An arginine on a β-strand marks the binding site of this target, a ferrous iron transporter FeoA-like domain-containing protein. It offers a partner a positive charge, a long side chain to lie against and a backbone open to hydrogen bonding.

Target sequence: MPITMIKVGETNIIKRITGNDETRRHLEHLGFVIGGNVTVVNEMAGDLIVNVKDARIALSKSMANRIMV

Starting minibinder, 87 residues: MERVFIIPESVFKNPSKRIRRLFRKGKRLAKKSGDPKSPAARKYFLKLAIYMVRLFGGEVRAKRVVFVDDDGKVLHEMAFEEVLKNQ

Co-folded model of the target and the binder:
Amino acid sequence: MPITMIKVGETNIIKRITGNDETRRHLEHLGFVIGGNVTVVNEMAGDLIVNVKDARIALSKSMANRIMV
Amino acid sequence: MERVFIIPESVFKNPSKRIRRLFRKGKRLAKKSGDPKSPAARKYFLKLAIYMVRLFGGEVRAKRVVFVDDDGKVLHEMAFEEVLKNQ
């Protein structure tokens, strides 16, 4: 399921990243990789702040929907 | 524990026309200077950072704010304290 459906505070493992090559490449540059951990820190109207490694990253709803956990 | 707040270009593609215009102006100036702390770009990225912090209600705890383009290249960076002082 996409990380947009995960409750704030939950840590999950990334299973798949969907979308075209440009979208997947963009998310990979930000640190989102299959097998990596992601934690939802905050949510507002579908947009998320997530924690990946040592960084907080803002994600649009469109981009967050590409990250399957 | 939080050290950096990363704000990717993608979050500015769907918000209001004003926010998109601020980002485009800041990005143009950042690319022209090649300096992630460019004074010319700072006023645009400061406004964008304040917008992002207000949107999430201050739950973002970091030491630095970094804006990146779609390739992961840094457009601008500033201290998070600077954003809080100008709210």

The arginine is target R56. The binder's first strand pairs with the target backbone at R56 and A58, while its third helix rests near target M44 and I49. All structures and outcomes here are computed, so read each binding effect as a prediction, not a measurement. Each variant is made from the running best, initially the starting design, and only an improvement is carried forward.

## Variant 1: P8K

Relative to the running best, is the P8K variant a tighter or a looser binder?

Prediction: Much looser. Binder P8, in the first strand, sits against target I57 and A58. With lysine, no reliable binding arrangement emerges, perhaps because a long, charged side chain fits this nonpolar spot poorly.

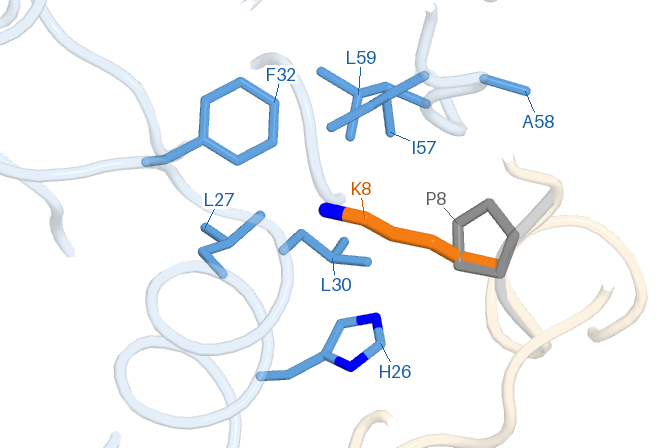
P8K overlaid on the earlier pose, with the old side chain gray, the new one orange and target residues, including L30, I57 and A58, blue. Here and below, any dashes link polar atoms that lie close in one sampled model; the discussion ignores those that don't recur across predictions.

## Variant 2: S10N and F56M

What is the binding consequence of S10N with F56M?

Prediction: Reduced binding. Binder S10 only grazes target S60 and M63, whereas binder F56 covers a patch including target N42, M44 and I49. The variant cannot be placed with confidence. Losing the ring may matter, but either mutation could be responsible.

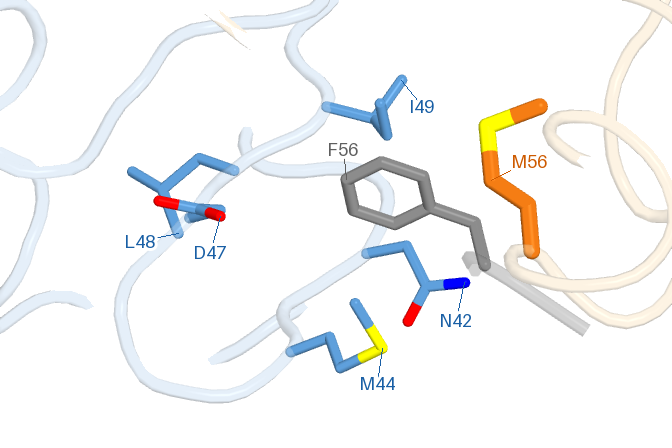
F56M beside target N42, M44, D47 and I49.

## Variant 3: S10A and R61K

Do S10A and R61K weaken the interaction with the target?

Prediction: No, it is essentially unaffected. Binder A10 and P8 now lean on target M63, with no evident net benefit. Binder K61, like the arginine it replaces, hardly reaches target R56.

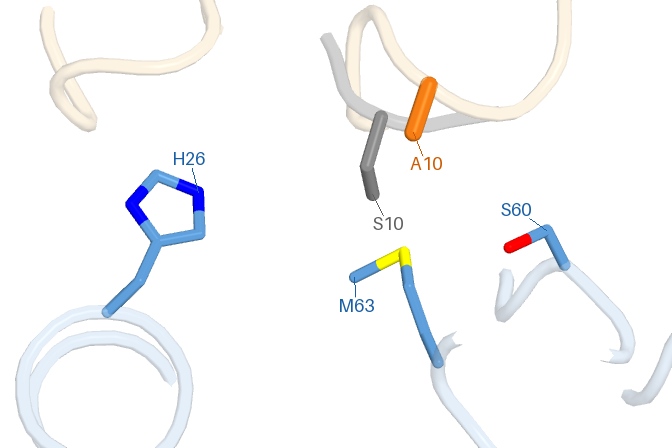
S10A near target H26, S60 and M63.

## Variant 4: E2P

Is the E2P variant tighter or looser than the running best?

Prediction: Much tighter. In the binder's opening loop, proline lies against target R56, as glutamate does. Binder E59 gains contact with target V41 and a backbone hydrogen bond to R56, while binder P8 and F56 shed some packing. Proline may steady the approach to the first strand, though the contacts alone do not explain so large a gain. E2P is carried forward.

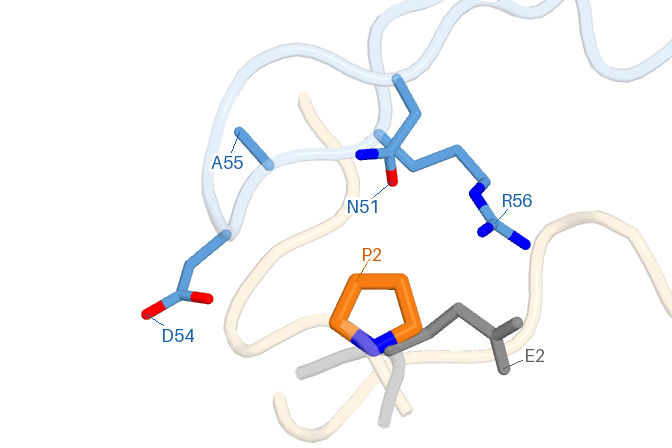
E2P beside target N51, D54, A55 and R56.

## Variant 5: F5W and P8W

How do F5W and P8W together affect binding?

Prediction: Greatly reduced binding. Binder F5 nestles among target I49, R56 and A58, and binder P8 also meets A58. With both replaced, the model finds no dependable fit. The tryptophans may be too bulky to let the strands pair.

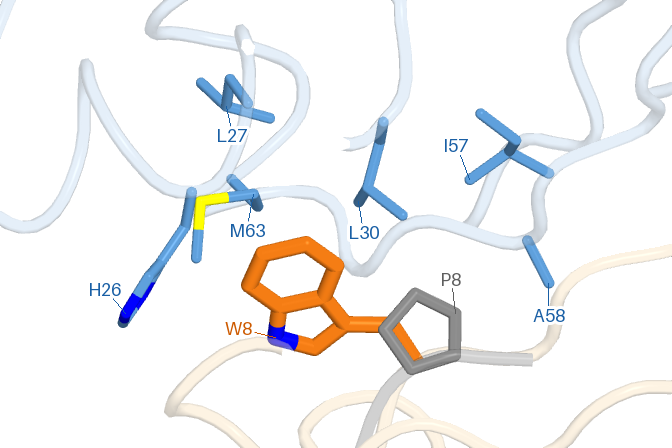
P8W among target H26, L30, I57 and A58.

## Variant 6: V4K and D70F

Does combining V4K with D70F weaken the interaction?

Prediction: No, it tightens. Binder K4 gives up valine's contact with target A55 but keeps the backbone pairing with R56. In a binder loop, F70 retains aspartate's backbone hydrogen bond to target H26 and adds packing against it, plausibly because a ring suits the flat histidine. Binder S10 also gains a hydrogen bond to H26, and binder I6 reaches A55. Both mutations are kept, their separate effects unknown.

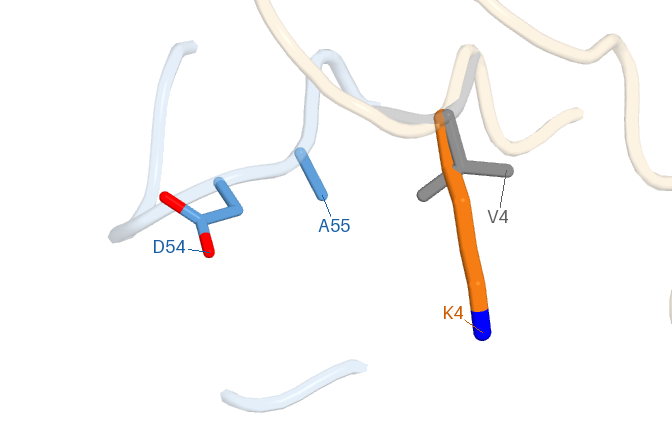
V4K next to target D54 and A55.

## Variant 7: F56I

Compared with the running best, does F56I bind more tightly or more loosely?

Prediction: More loosely. On the binder's third helix, isoleucine keeps target M44, I49 and the backbone hydrogen bond to N42, but loses the ring's packing against N42 and D47. The salt bridge from binder R3 to target D54 also goes. A short, branched side chain seems unable to span this patch.

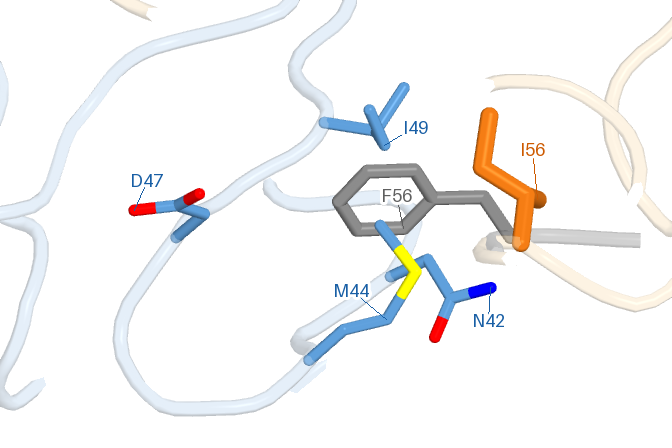
F56I facing target N42, M44, D47 and I49.

## Variant 8: P2W and E59W

What do P2W and E59W do to binding?

Prediction: They reduce it. Binder W2 touches target N51, D54 and R56, where proline touches A55 and R56. Binder W59 preserves glutamate's contacts with target V41, N42 and R56, but binder F56 loses its backbone hydrogen bond to N42. The contacts give no clear cause; losing proline's rigidity is one possibility.

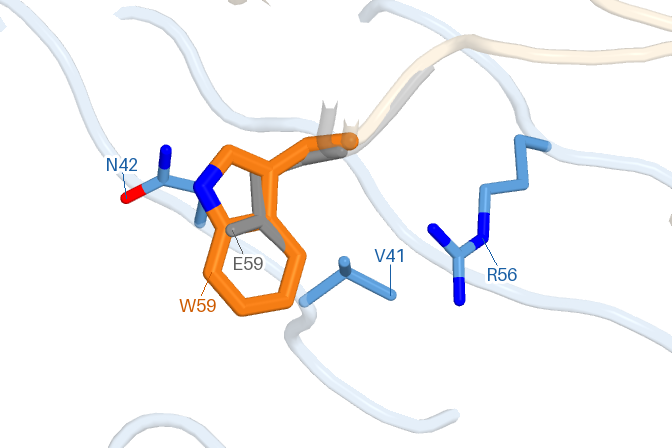
E59W beside target V41, N42 and R56.

## Variant 9: I6Q and V11F

Do I6Q and V11F weaken the interaction?

Prediction: Yes, severely. Binder I6 pairs with the backbone of target R56 and A58 and rests on A55 and I57. Binder V11, in the first helix, meets target A58 and L59. The variant has no trustworthy placement, which could reflect a polar group amid nonpolar contacts, crowding by the ring, or both.

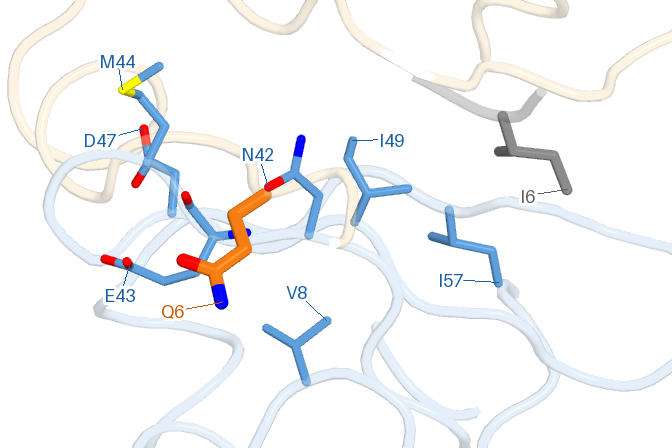
I6Q overlaid on the earlier pose, with target residues including M44, I49 and I57.

## Variant 10: P15K and E59S

Is the variant with P15K and E59S tighter or looser than the running best?

Prediction: Tighter. Binder P15, in a loop, has no lasting target contact, whereas lysine forms a salt bridge with target D47. Binder S59 loses glutamate's contact with target V41 but hydrogen-bonds to N42, as binder F56 gives up its own bond there. Either new polar contact may help, and both mutations are carried forward.

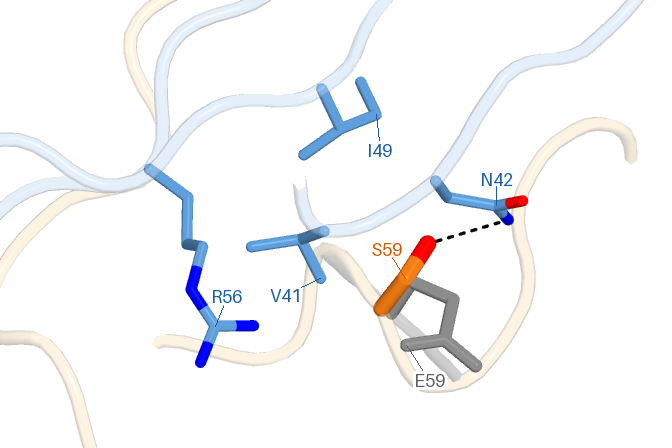
E59S near target V41, N42, I49 and R56.

## Variant 11: L55K and F70Y

What is the binding consequence of L55K with F70Y?

Prediction: Essentially unaltered binding. Binder K55 lies on target M44, as leucine does, and adds a salt bridge to D47. Binder Y70 holds target H26 but loses phenylalanine's contact with E22. The changes may cancel, or each may matter little.

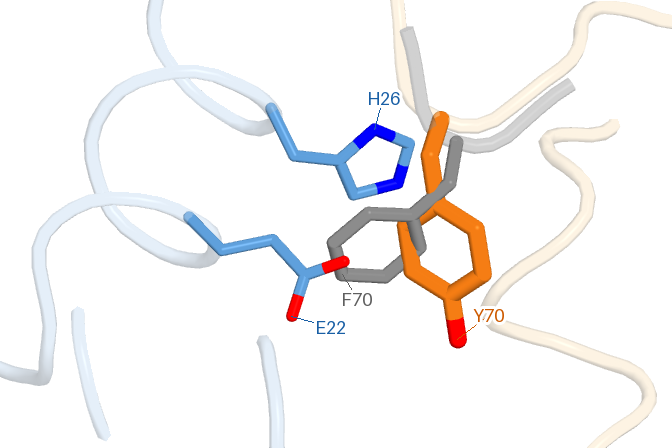
F70Y beside target E22 and H26.

## Variant 12: F56W

Does F56W weaken the interaction with the target?

Prediction: No, it is essentially unaffected. Tryptophan keeps phenylalanine's contacts with target N42, M44, D47 and I49 and extends to E43 and L48. The patch apparently accepts a larger ring without rewarding it.

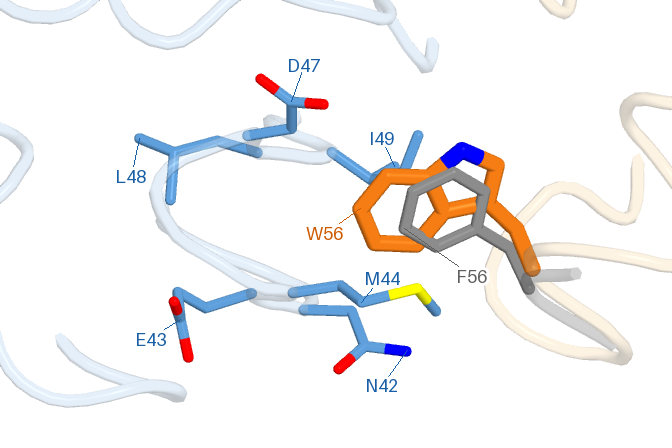
F56W over target N42, E43, M44, D47, L48 and I49.

## Variant 13: P2Q and V60F

Against the running best, do P2Q and V60F make a tighter or a looser binder?

Prediction: Looser. Binder Q2 leaves proline's place against target A55 and R56 and merely brushes D54. Binder F60 adds target R56 to valine's contact with I49, but binder S59 loses its backbone hydrogen bond to R56. A freer opening loop or an intruding ring could be the cause.

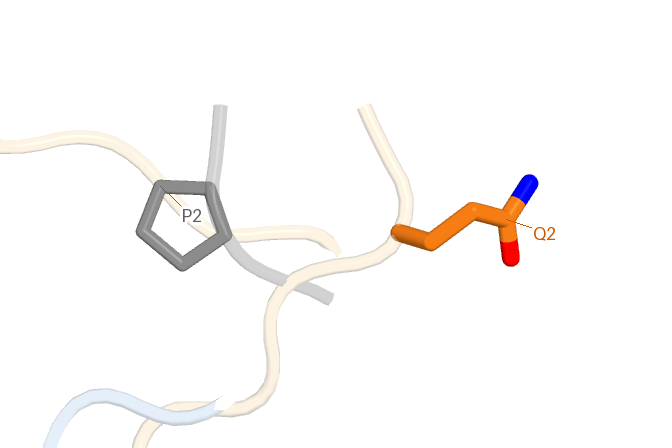
P2Q with the old binder overlaid on the new pose and no target residue near enough to draw.

## Variant 14: F5D and D71N

How does binding respond to F5D and D71N?

Prediction: It is greatly reduced. Binder D5 forms a salt bridge with target R56 but abandons I49 and A58, and binder R3 loses its bridge to target D54. Binder N71 keeps aspartate's backbone hydrogen bond to target H29. Lost nonpolar packing at binder position 5 is the likelier cause, though it is not isolated.

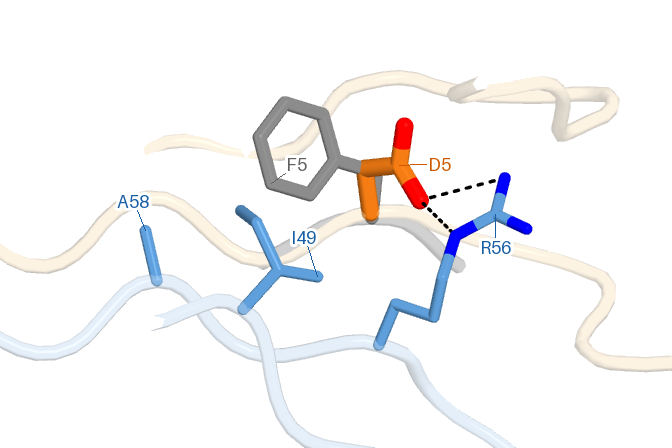
F5D among target I49, R56 and A58.

## Variant 15: F56H

Does F56H weaken the interaction?

Prediction: No, it stays about the same. Histidine leaves target N42 but still covers M44, D47 and I49, and it hydrogen-bonds to D47. A few contacts elsewhere lapse, including binder L55 with target M44. Even a polar ring appears to serve here.

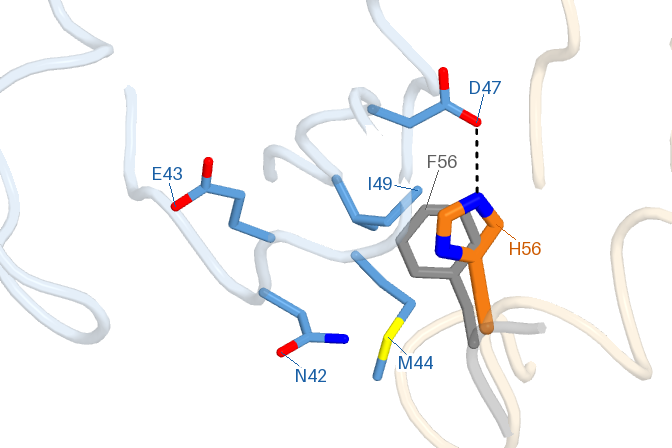
F56H near target N42, M44, D47 and I49.

## Variant 16: F5G and K15L

Is the variant with F5G and K15L tighter or looser than the running best?

Prediction: Much looser. Glycine removes the binder side chain lying among target I49, R56 and A58, and leucine cannot form lysine's salt bridge with target D47. No convincing complex emerges, and both losses may contribute.

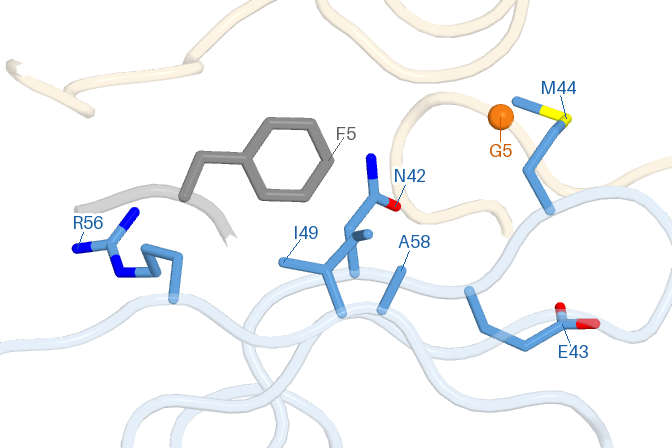
F5G overlaid on the earlier pose, with target residues including I49, R56 and A58.

## Variant 17: S59Y and D71L

What effect do S59Y and D71L have on binding?

Prediction: Little or none. Binder Y59 trades serine's hydrogen bond to target N42 for contact with V41, and binder L71 adds packing against target H29. Their backbone hydrogen bonds, to target R56 and H29 respectively, persist, which may explain the tolerance.

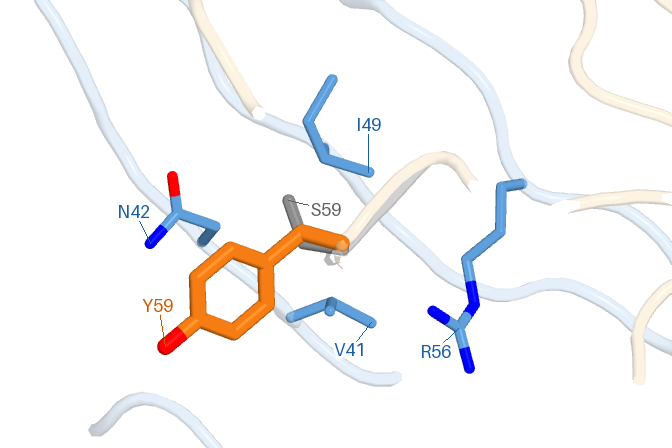
S59Y beside target V41, N42, I49 and R56.

## Variant 18: F5L and V11L

Do F5L and V11L weaken the interaction?

Prediction: No, it is essentially unaffected. Binder L5 keeps target R56 but loses I49 and A58, while binder L11 adds target D47 and S60 to valine's contacts with A58 and L59. Leucine may suffice at position 5, or the larger residue at 11 may compensate.

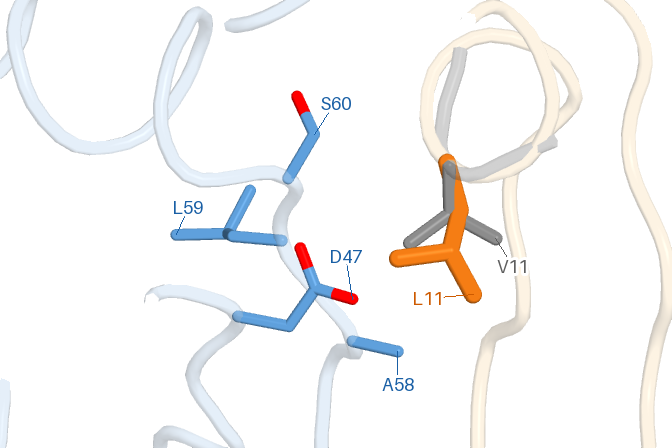
V11L among target D47, A58, L59 and S60.

## What the target wants

The best design overall is variant 10, which carries E2P, V4K, P15K, E59S and D70F and is predicted to bind much more tightly than the start.

Final sequence: MPRKFIIPESVFKNKSKRIRRLFRKGKRLAKKSGDPKSPAARKYFLKLAIYMVRLFGGSVRAKRVVFVDFDGKVLHEMAFEEVLKNQ

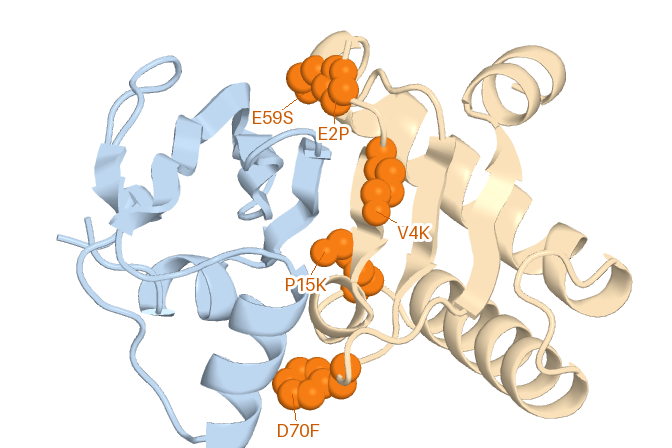
The final complex, with the target pale blue, the binder pale orange and side chains that differ from the start as orange spheres.

The predictions favor a binder whose residues 3, 4 and 6 pair with the backbone of target D54, R56 and A58, preceded by proline at position 2, the only gain traced to a single mutation. Along and just beyond this strand, they favor the nonpolar binder residues F5, I6, P8 and V11. Over target M44 and I49, binder position 56 does best with an aromatic ring, whether phenylalanine, tryptophan or histidine.

Around this core, paired mutations suggest a ring at binder position 70 against target H26 and a lysine at binder position 15 facing target D47. Binder positions 59 and 71 make backbone hydrogen bonds and appear less selective.

The predictions argue against lysine at binder position 8 and isoleucine at 56. Less certainly, since the mutations come in pairs, they disfavor replacing P2, putting aspartate or glycine at 5, making 6 polar or crowding the strand with tryptophans.